User: What chemical problem does a minibinder face on this 4-oxalocrotonate tautomerase-like domain-containing protein from Bacillota?

Target: MPHIAIKMYPGRSEELKKEIAVKTRDFLAREMGMEEKFFSVSVEDIEKDQWQEEVVDKIAKDDLYVESNF

Starting binder: MSKLQKILIKFIMQNVELLFRNEDDEDEDPVAITLTDDDEVVSFFIYAKDGYYYIYSFENGKPELLAAMDAKKLQ

Predicted structure:
């Protein structure tokens, strides 16, 4: 089942985050030819000093992370 | 680009103003969006800077700029 994870800095209202989540779900369900009920969306506030670790580093590891030992 | 990448970037480009609607902050705030469907994962980073929105993807552990959008032309 598809999941959409949206991460951002703090400061947006809960109403805005919900609007973002619903519009993302509806758009992607339409484009992918699937019913909205099969999608889940999370919207998370990430502190600026945690952005590298919680967002950037996690995505980089998933793509390809082979580090030489030197 | 994969099919999911094309779909997700289309959403981002059509809704970037909504994603960056923030009452207190016009700085270079990032937004990250990841779509996971079974074993397929697609991620984009979006930054707002100097009247533009920049959309990046990760390829081989490196960010690659895919699009830049003039915020003035989105109104």
């Amino acid at each position: 089942m598809p999941h959409i994870a949206i991460k951002m800095y703090p400061g947006r209202s809960e109403e805005l985050k919900k609007e973002i989540a619903v519009k993302t779900r509806d758009f992607l369900a339409r484009e992918m030819g699937m019913e909205e009920k099969f999608f889940s969306v999370s919207v998370e506030d990430i502190e600026k000093d945690q952005w590298q670790e919680e967002v950037v580093d996690k995505i980089a590891k998933d793509d390809l992370y082979v580090e030489s030992n030197f | 680009m994969s099919k999911l990448q094309k779909i997700l970037i289309k959403f981002i480009m059509q809704n970037v103003e909504l994603l960056f609607r923030n009452e207190d902050d016009e700085d270079e705030d990032p937004v990250a969006i990841t779509l996971t469907d079974d074993d397929e994962v697609v991620s984009f980073f979006i930054y707002a800077k100097d009247g533009y929105y920049y959309i990046y993807s990760f390829e081989n552990g490196k960010p690659e700029l895919l699009a830049a959008m003039d915020a003035k032309k989105l109104q």

Model: It has to satisfy the backbone hydrogen bonds of an exposed strand while covering nonpolar helix surfaces bordered by charges. The starting binder pairs its first strand with that edge, placing its helix on one side and its other strands on the other. All structures and binding changes here are computed, and none has been checked by experiment.

User: Call the best design so far the parent. What does the swap K10→R do in the binder's helix?

Model: It scores about level with the parent, which stays. Either positive side chain lies against target F27 and forms a salt bridge with target E31.

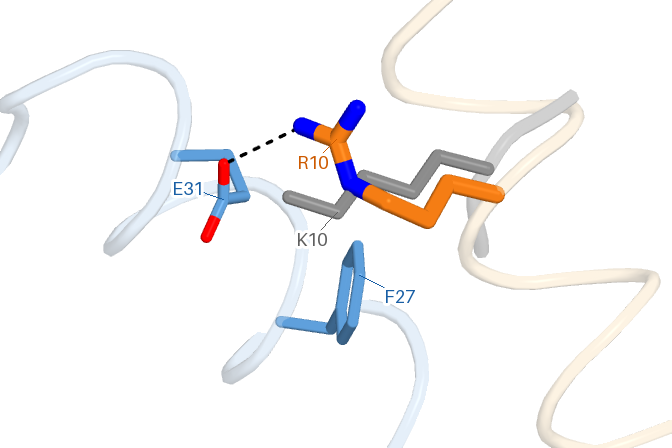
Binder K10→R, with the old side chain gray, the new one orange, and target F27 and E31 blue. Only one of the repeated predictions is pictured each time, with dashes for its possible hydrogen bonds; the text follows the consensus of the predictions, so the two can differ.

User: And A32→S with D37→Y, on the first strand?

Model: Predicted affinity hardly moves, so neither is kept. Binder S32 preserves alanine's backbone pairing with target K7 and contact with target W51. Binder Y37 reaches beyond target P2 to M32 and M34, without evident net benefit.

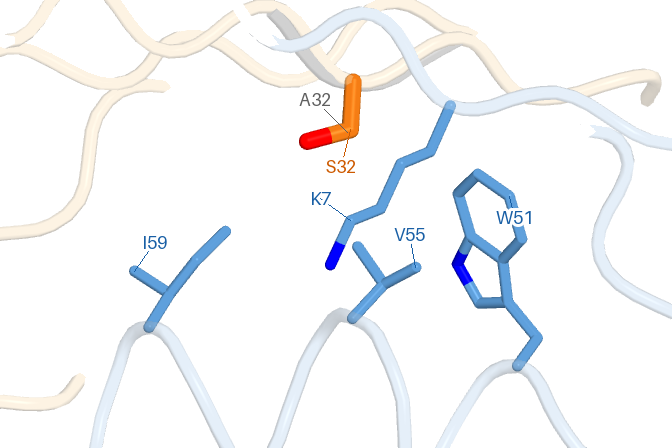
Binder A32→S with target K7, W51, V55 and I59.

User: What about T34→I on that strand?

Model: The design roughly ties, and threonine stays. Isoleucine retains the backbone bond to target A5 and adds packing against target A5, K7 and I59, so more contact need not raise predicted affinity.

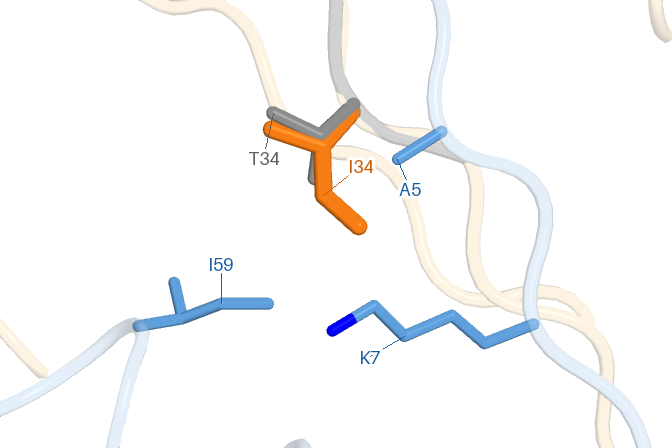
Binder T34→I beside target A5, K7 and I59.

User: How does F58→V fare on the third strand?

Model: It scores much like the parent and is set aside. The ring spans target V56, I59 and A60, while valine reaches only I59, which binder S43 stops touching. That wider coverage seems dispensable.

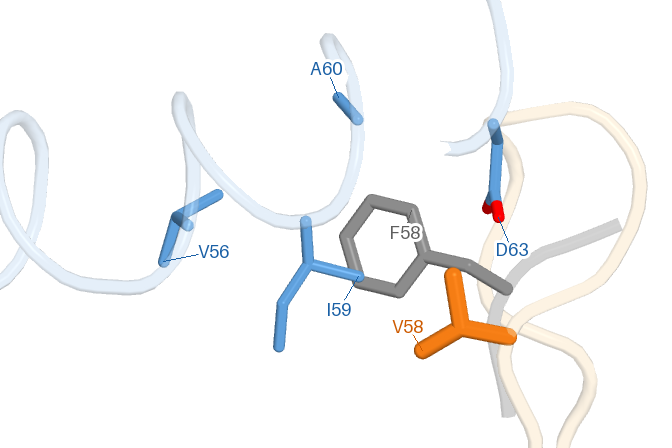
Binder F58→V near target V56, I59, A60 and D63.

User: What of F45→L on the second strand with S57→L on the third?

Model: This design scores above the parent and replaces it. Binder residue 45 moves from target V55, V56 and I59 to W51, while binder residue 57 has no steady target contact in either form. Binder D29 gains a salt bridge to target R12, and the backbones of binder N60 and G61 hydrogen-bond to target D63. The sheet may settle differently, but neither swap can be credited alone.

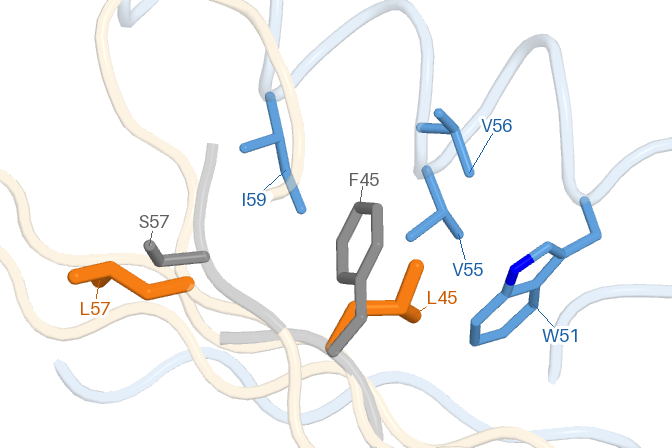
Binder F45→L and S57→L with target W51, V55, V56 and I59.

User: And A32→G with L35→Q, on the first strand?

Model: Predicted affinity is lower, so both are dropped. Glycine still pairs with target K7 but loses target W51, and glutamine trades target L28 for I4. Added flexibility or polarity in a nonpolar spot could be responsible.

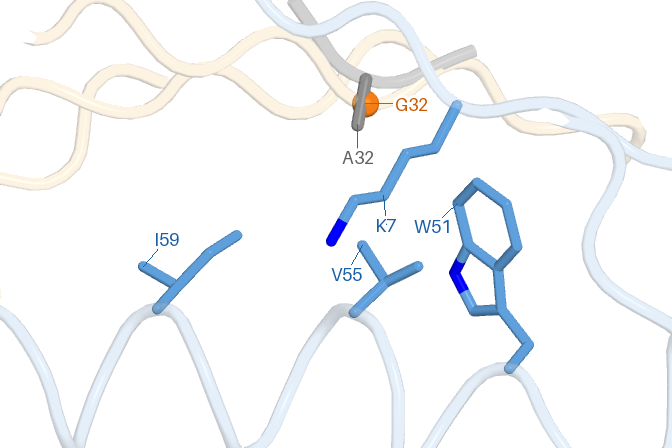
Binder A32→G near target K7, W51, V55 and I59.

User: What happens with F20→W in the helix?

Model: It scores far below the parent and is discarded. Phenylalanine only grazes target R12, and tryptophan has no lasting target contact. Binder D37 loses target M32, but the contacts don't explain so large a fall.

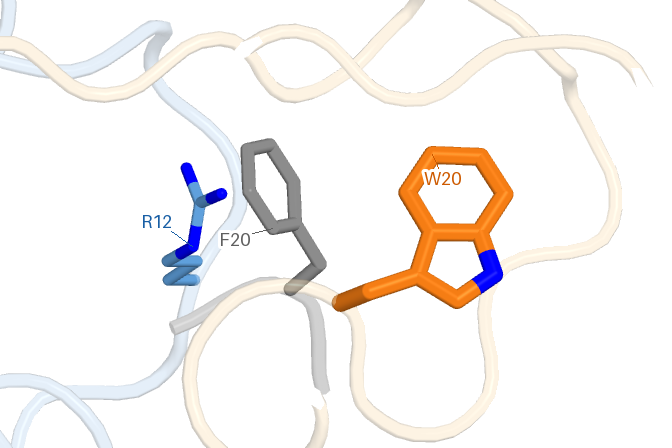
Binder F20→W with target R12.

User: How about N22→Q in the following loop?

Model: Predicted affinity is essentially unchanged, and asparagine stays. Glutamine keeps contact with target R12, reaches target L16 and hydrogen-bonds to target S13. Losing the salt bridge between binder R21 and target E19 may offset this.

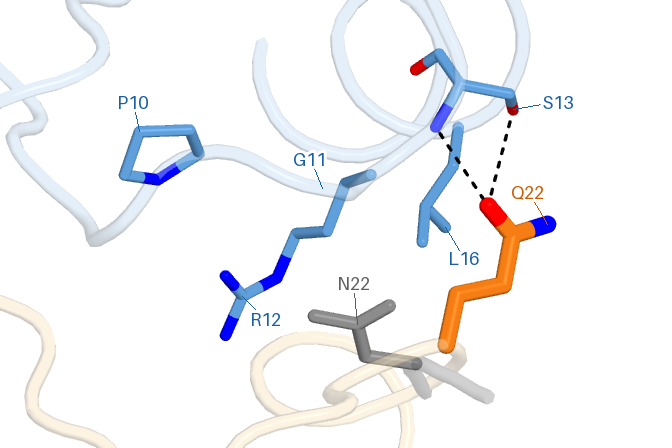
Binder N22→Q beside target R12, S13 and L16.

User: And I7→M in the helix?

Model: It scores about even and is not adopted. Both side chains rest on target E31, and methionine's extra reach to target M32 brings no clear gain.

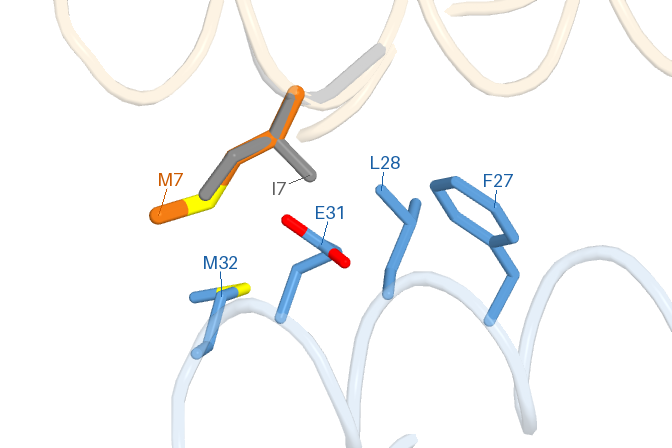
Binder I7→M with target F27, L28, E31 and M32.

User: What does L35→N do on the first strand?

Model: The design scores below the parent, so leucine stays. Like glutamine earlier, asparagine leaves target L28 for I4; binder L4 and D37 also lose target M32. This single swap suggests that a polar amide suits this greasy patch poorly.

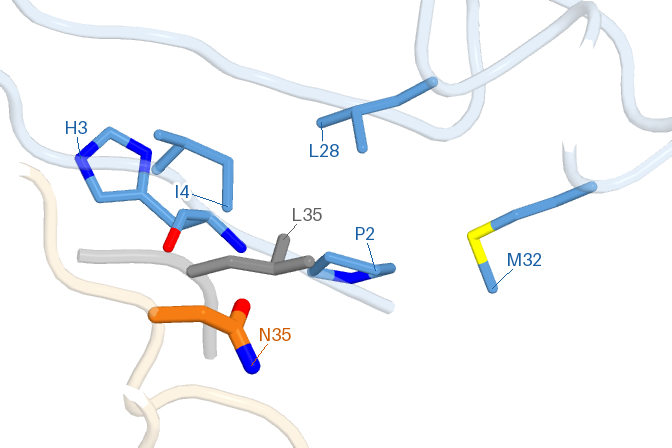
Binder L35→N near target I4, L28 and M32.

User: And L19→T, late in the helix?

Model: Predicted affinity is much lower, and the swap is rejected. Leucine's backbone hydrogen-bonds to target R12, whereas threonine merely brushes target R12 and I20. Binder I33 also loses target I6. Threonine branches close to the backbone and is less suited to helices, so it may disturb that bond's geometry.

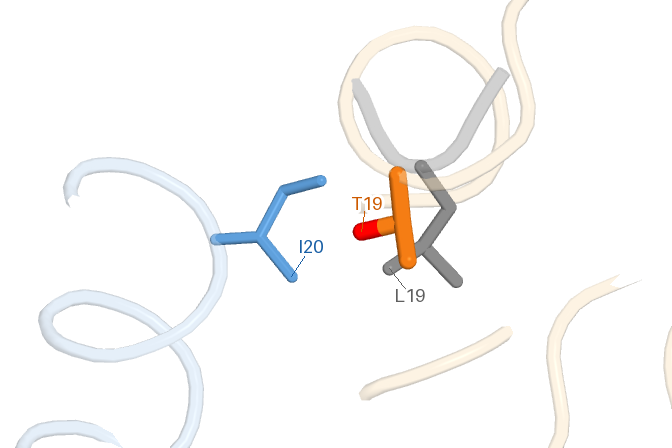
Binder L19→T with target I20.

User: What about E59→Q on the third strand?

Model: It scores on a par with the parent, which stands. Both residues only skim target D63, perhaps why removing the like charge matters little.

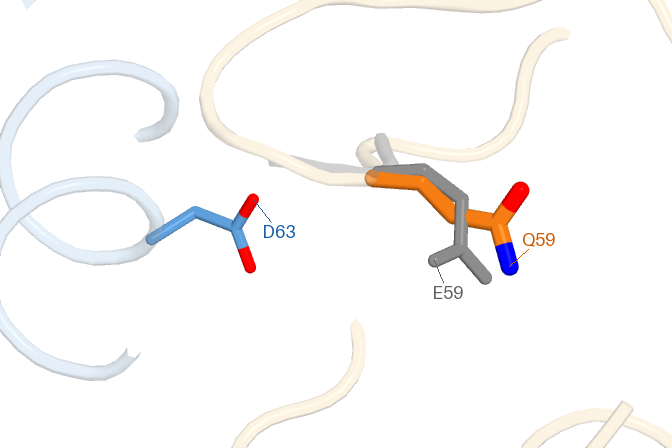
Binder E59→Q beside target D63.

User: How does F11→L fare, midway along the helix?

Model: It scores below the parent and is dropped. The ring lies across target K23, T24 and F27; leucine exchanges K23 for target L28. Binder L8 loses that same L28, and binder R21 and D29 lose their salt bridges.

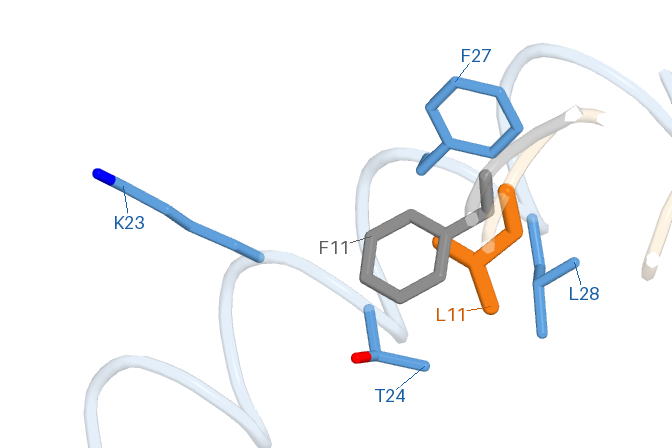
Binder F11→L with target K23, T24, F27 and L28.

User: And F11→S?

Model: Predicted affinity is again lower, so phenylalanine remains. Serine touches target F27 and L28 but gives up target K23 and T24. Since nonpolar and polar replacements both fall short, the ring's breadth probably matters.

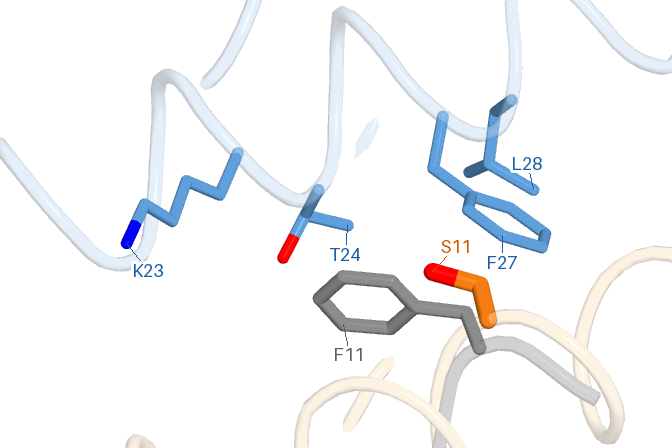
Binder F11→S with target K23, T24, F27 and L28.

User: What does P30→A do on the first strand?

Model: Predicted affinity is higher, making this the new parent. Alanine keeps proline's contacts with target Y9 and W51 and adds a backbone hydrogen bond with Y9. Proline lacks an amide hydrogen, so replacing it plausibly extends the strand pairing. Binder L19 also gains target I20, and binder N22 engages target P10 and G11.

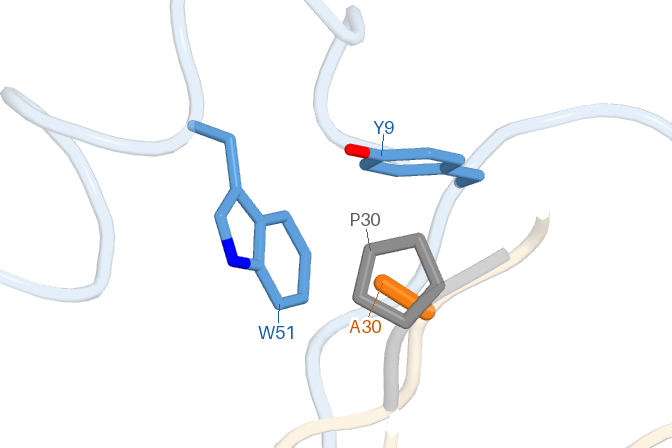
Binder P30→A beside target Y9 and W51.

User: And D29→Y with A32→Y, on the same strand?

Model: The pair scores far below the parent and is discarded. Binder Y29 touches target M8, Y9 and R12 and bonds to Y9's backbone, but forfeits the R12 salt bridge. Binder Y32 keeps its pairing and spreads over target K7, W51, V55 and I59. Binder L19 and N22 lose their recent gains. Lost charge or excess bulk could be responsible.

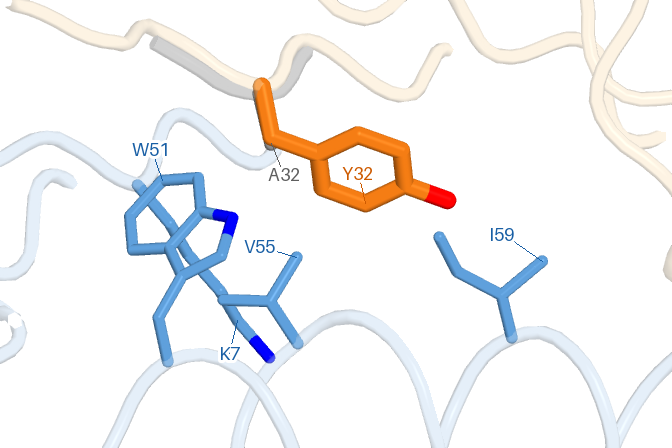
Binder A32→Y with target K7, W51, V55 and I59.

User: What about Y47→I on the second strand?

Model: Predicted affinity holds about steady, and tyrosine stays. Its hydrogen bond and packing with target W51 vanish, but binder L45 takes up contact with W51, possibly compensating. Binder E28 shifts from target K48 to Y9.

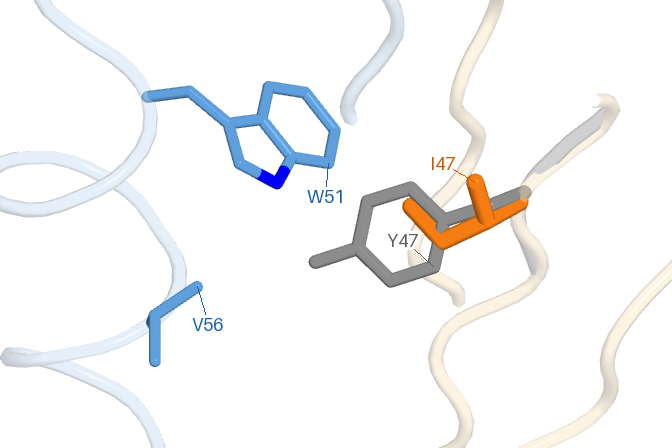
Binder Y47→I near target W51 and V56.

User: And L4→M in the helix with V31→I on the first strand?

Model: Together they score about the same as the parent, so neither is kept. Methionine loosens leucine's contact with target M32, while isoleucine firms up valine's glancing contact with target R12. The effects may be small or may cancel.

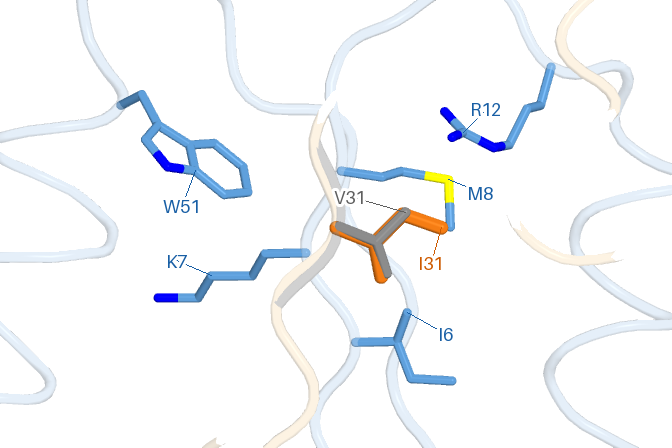
Binder V31→I with target I6, K7, M8, R12 and W51.

User: Which design is best overall?

Model: The one carrying F45→L, S57→L and P30→A scores far above the start, with a confidently predicted interface.

Its sequence: MSKLQKILIKFIMQNVELLFRNEDDEDEDAVAITLTDDDEVVSFLIYAKDGYYYIYLFENGKPELLAAMDAKKLQ

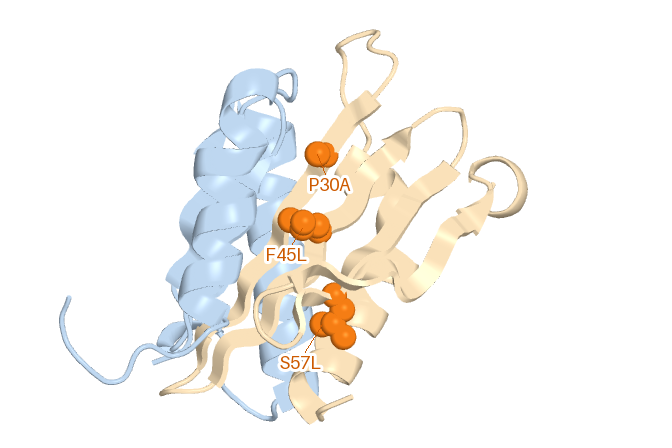
The final complex, with the target pale blue, the binder pale orange, and binder A30, L45 and L57 as orange spheres.

User: What does this target want from a binder?

Model: The predictions favor a strand whose positions 30, 32, 34 and 36 pair with target Y9, K7, A5 and H3, with alanine preferred over proline at 30. They favor a broad ring at binder 11 against target K23, T24 and F27, nonpolar leucine at binder 35 against target L28, and binder L19 and F20 at the helix end. Leucines at binder 45 and 57 are supported only as a pair.

They disfavor polar amides at binder 35, smaller side chains at 11, threonine at 19, tryptophan at 20, and tyrosines together replacing the acidic 29 and small 32. Simply adding contacts at binder 7, 22 or 34 leaves predicted affinity about where it is.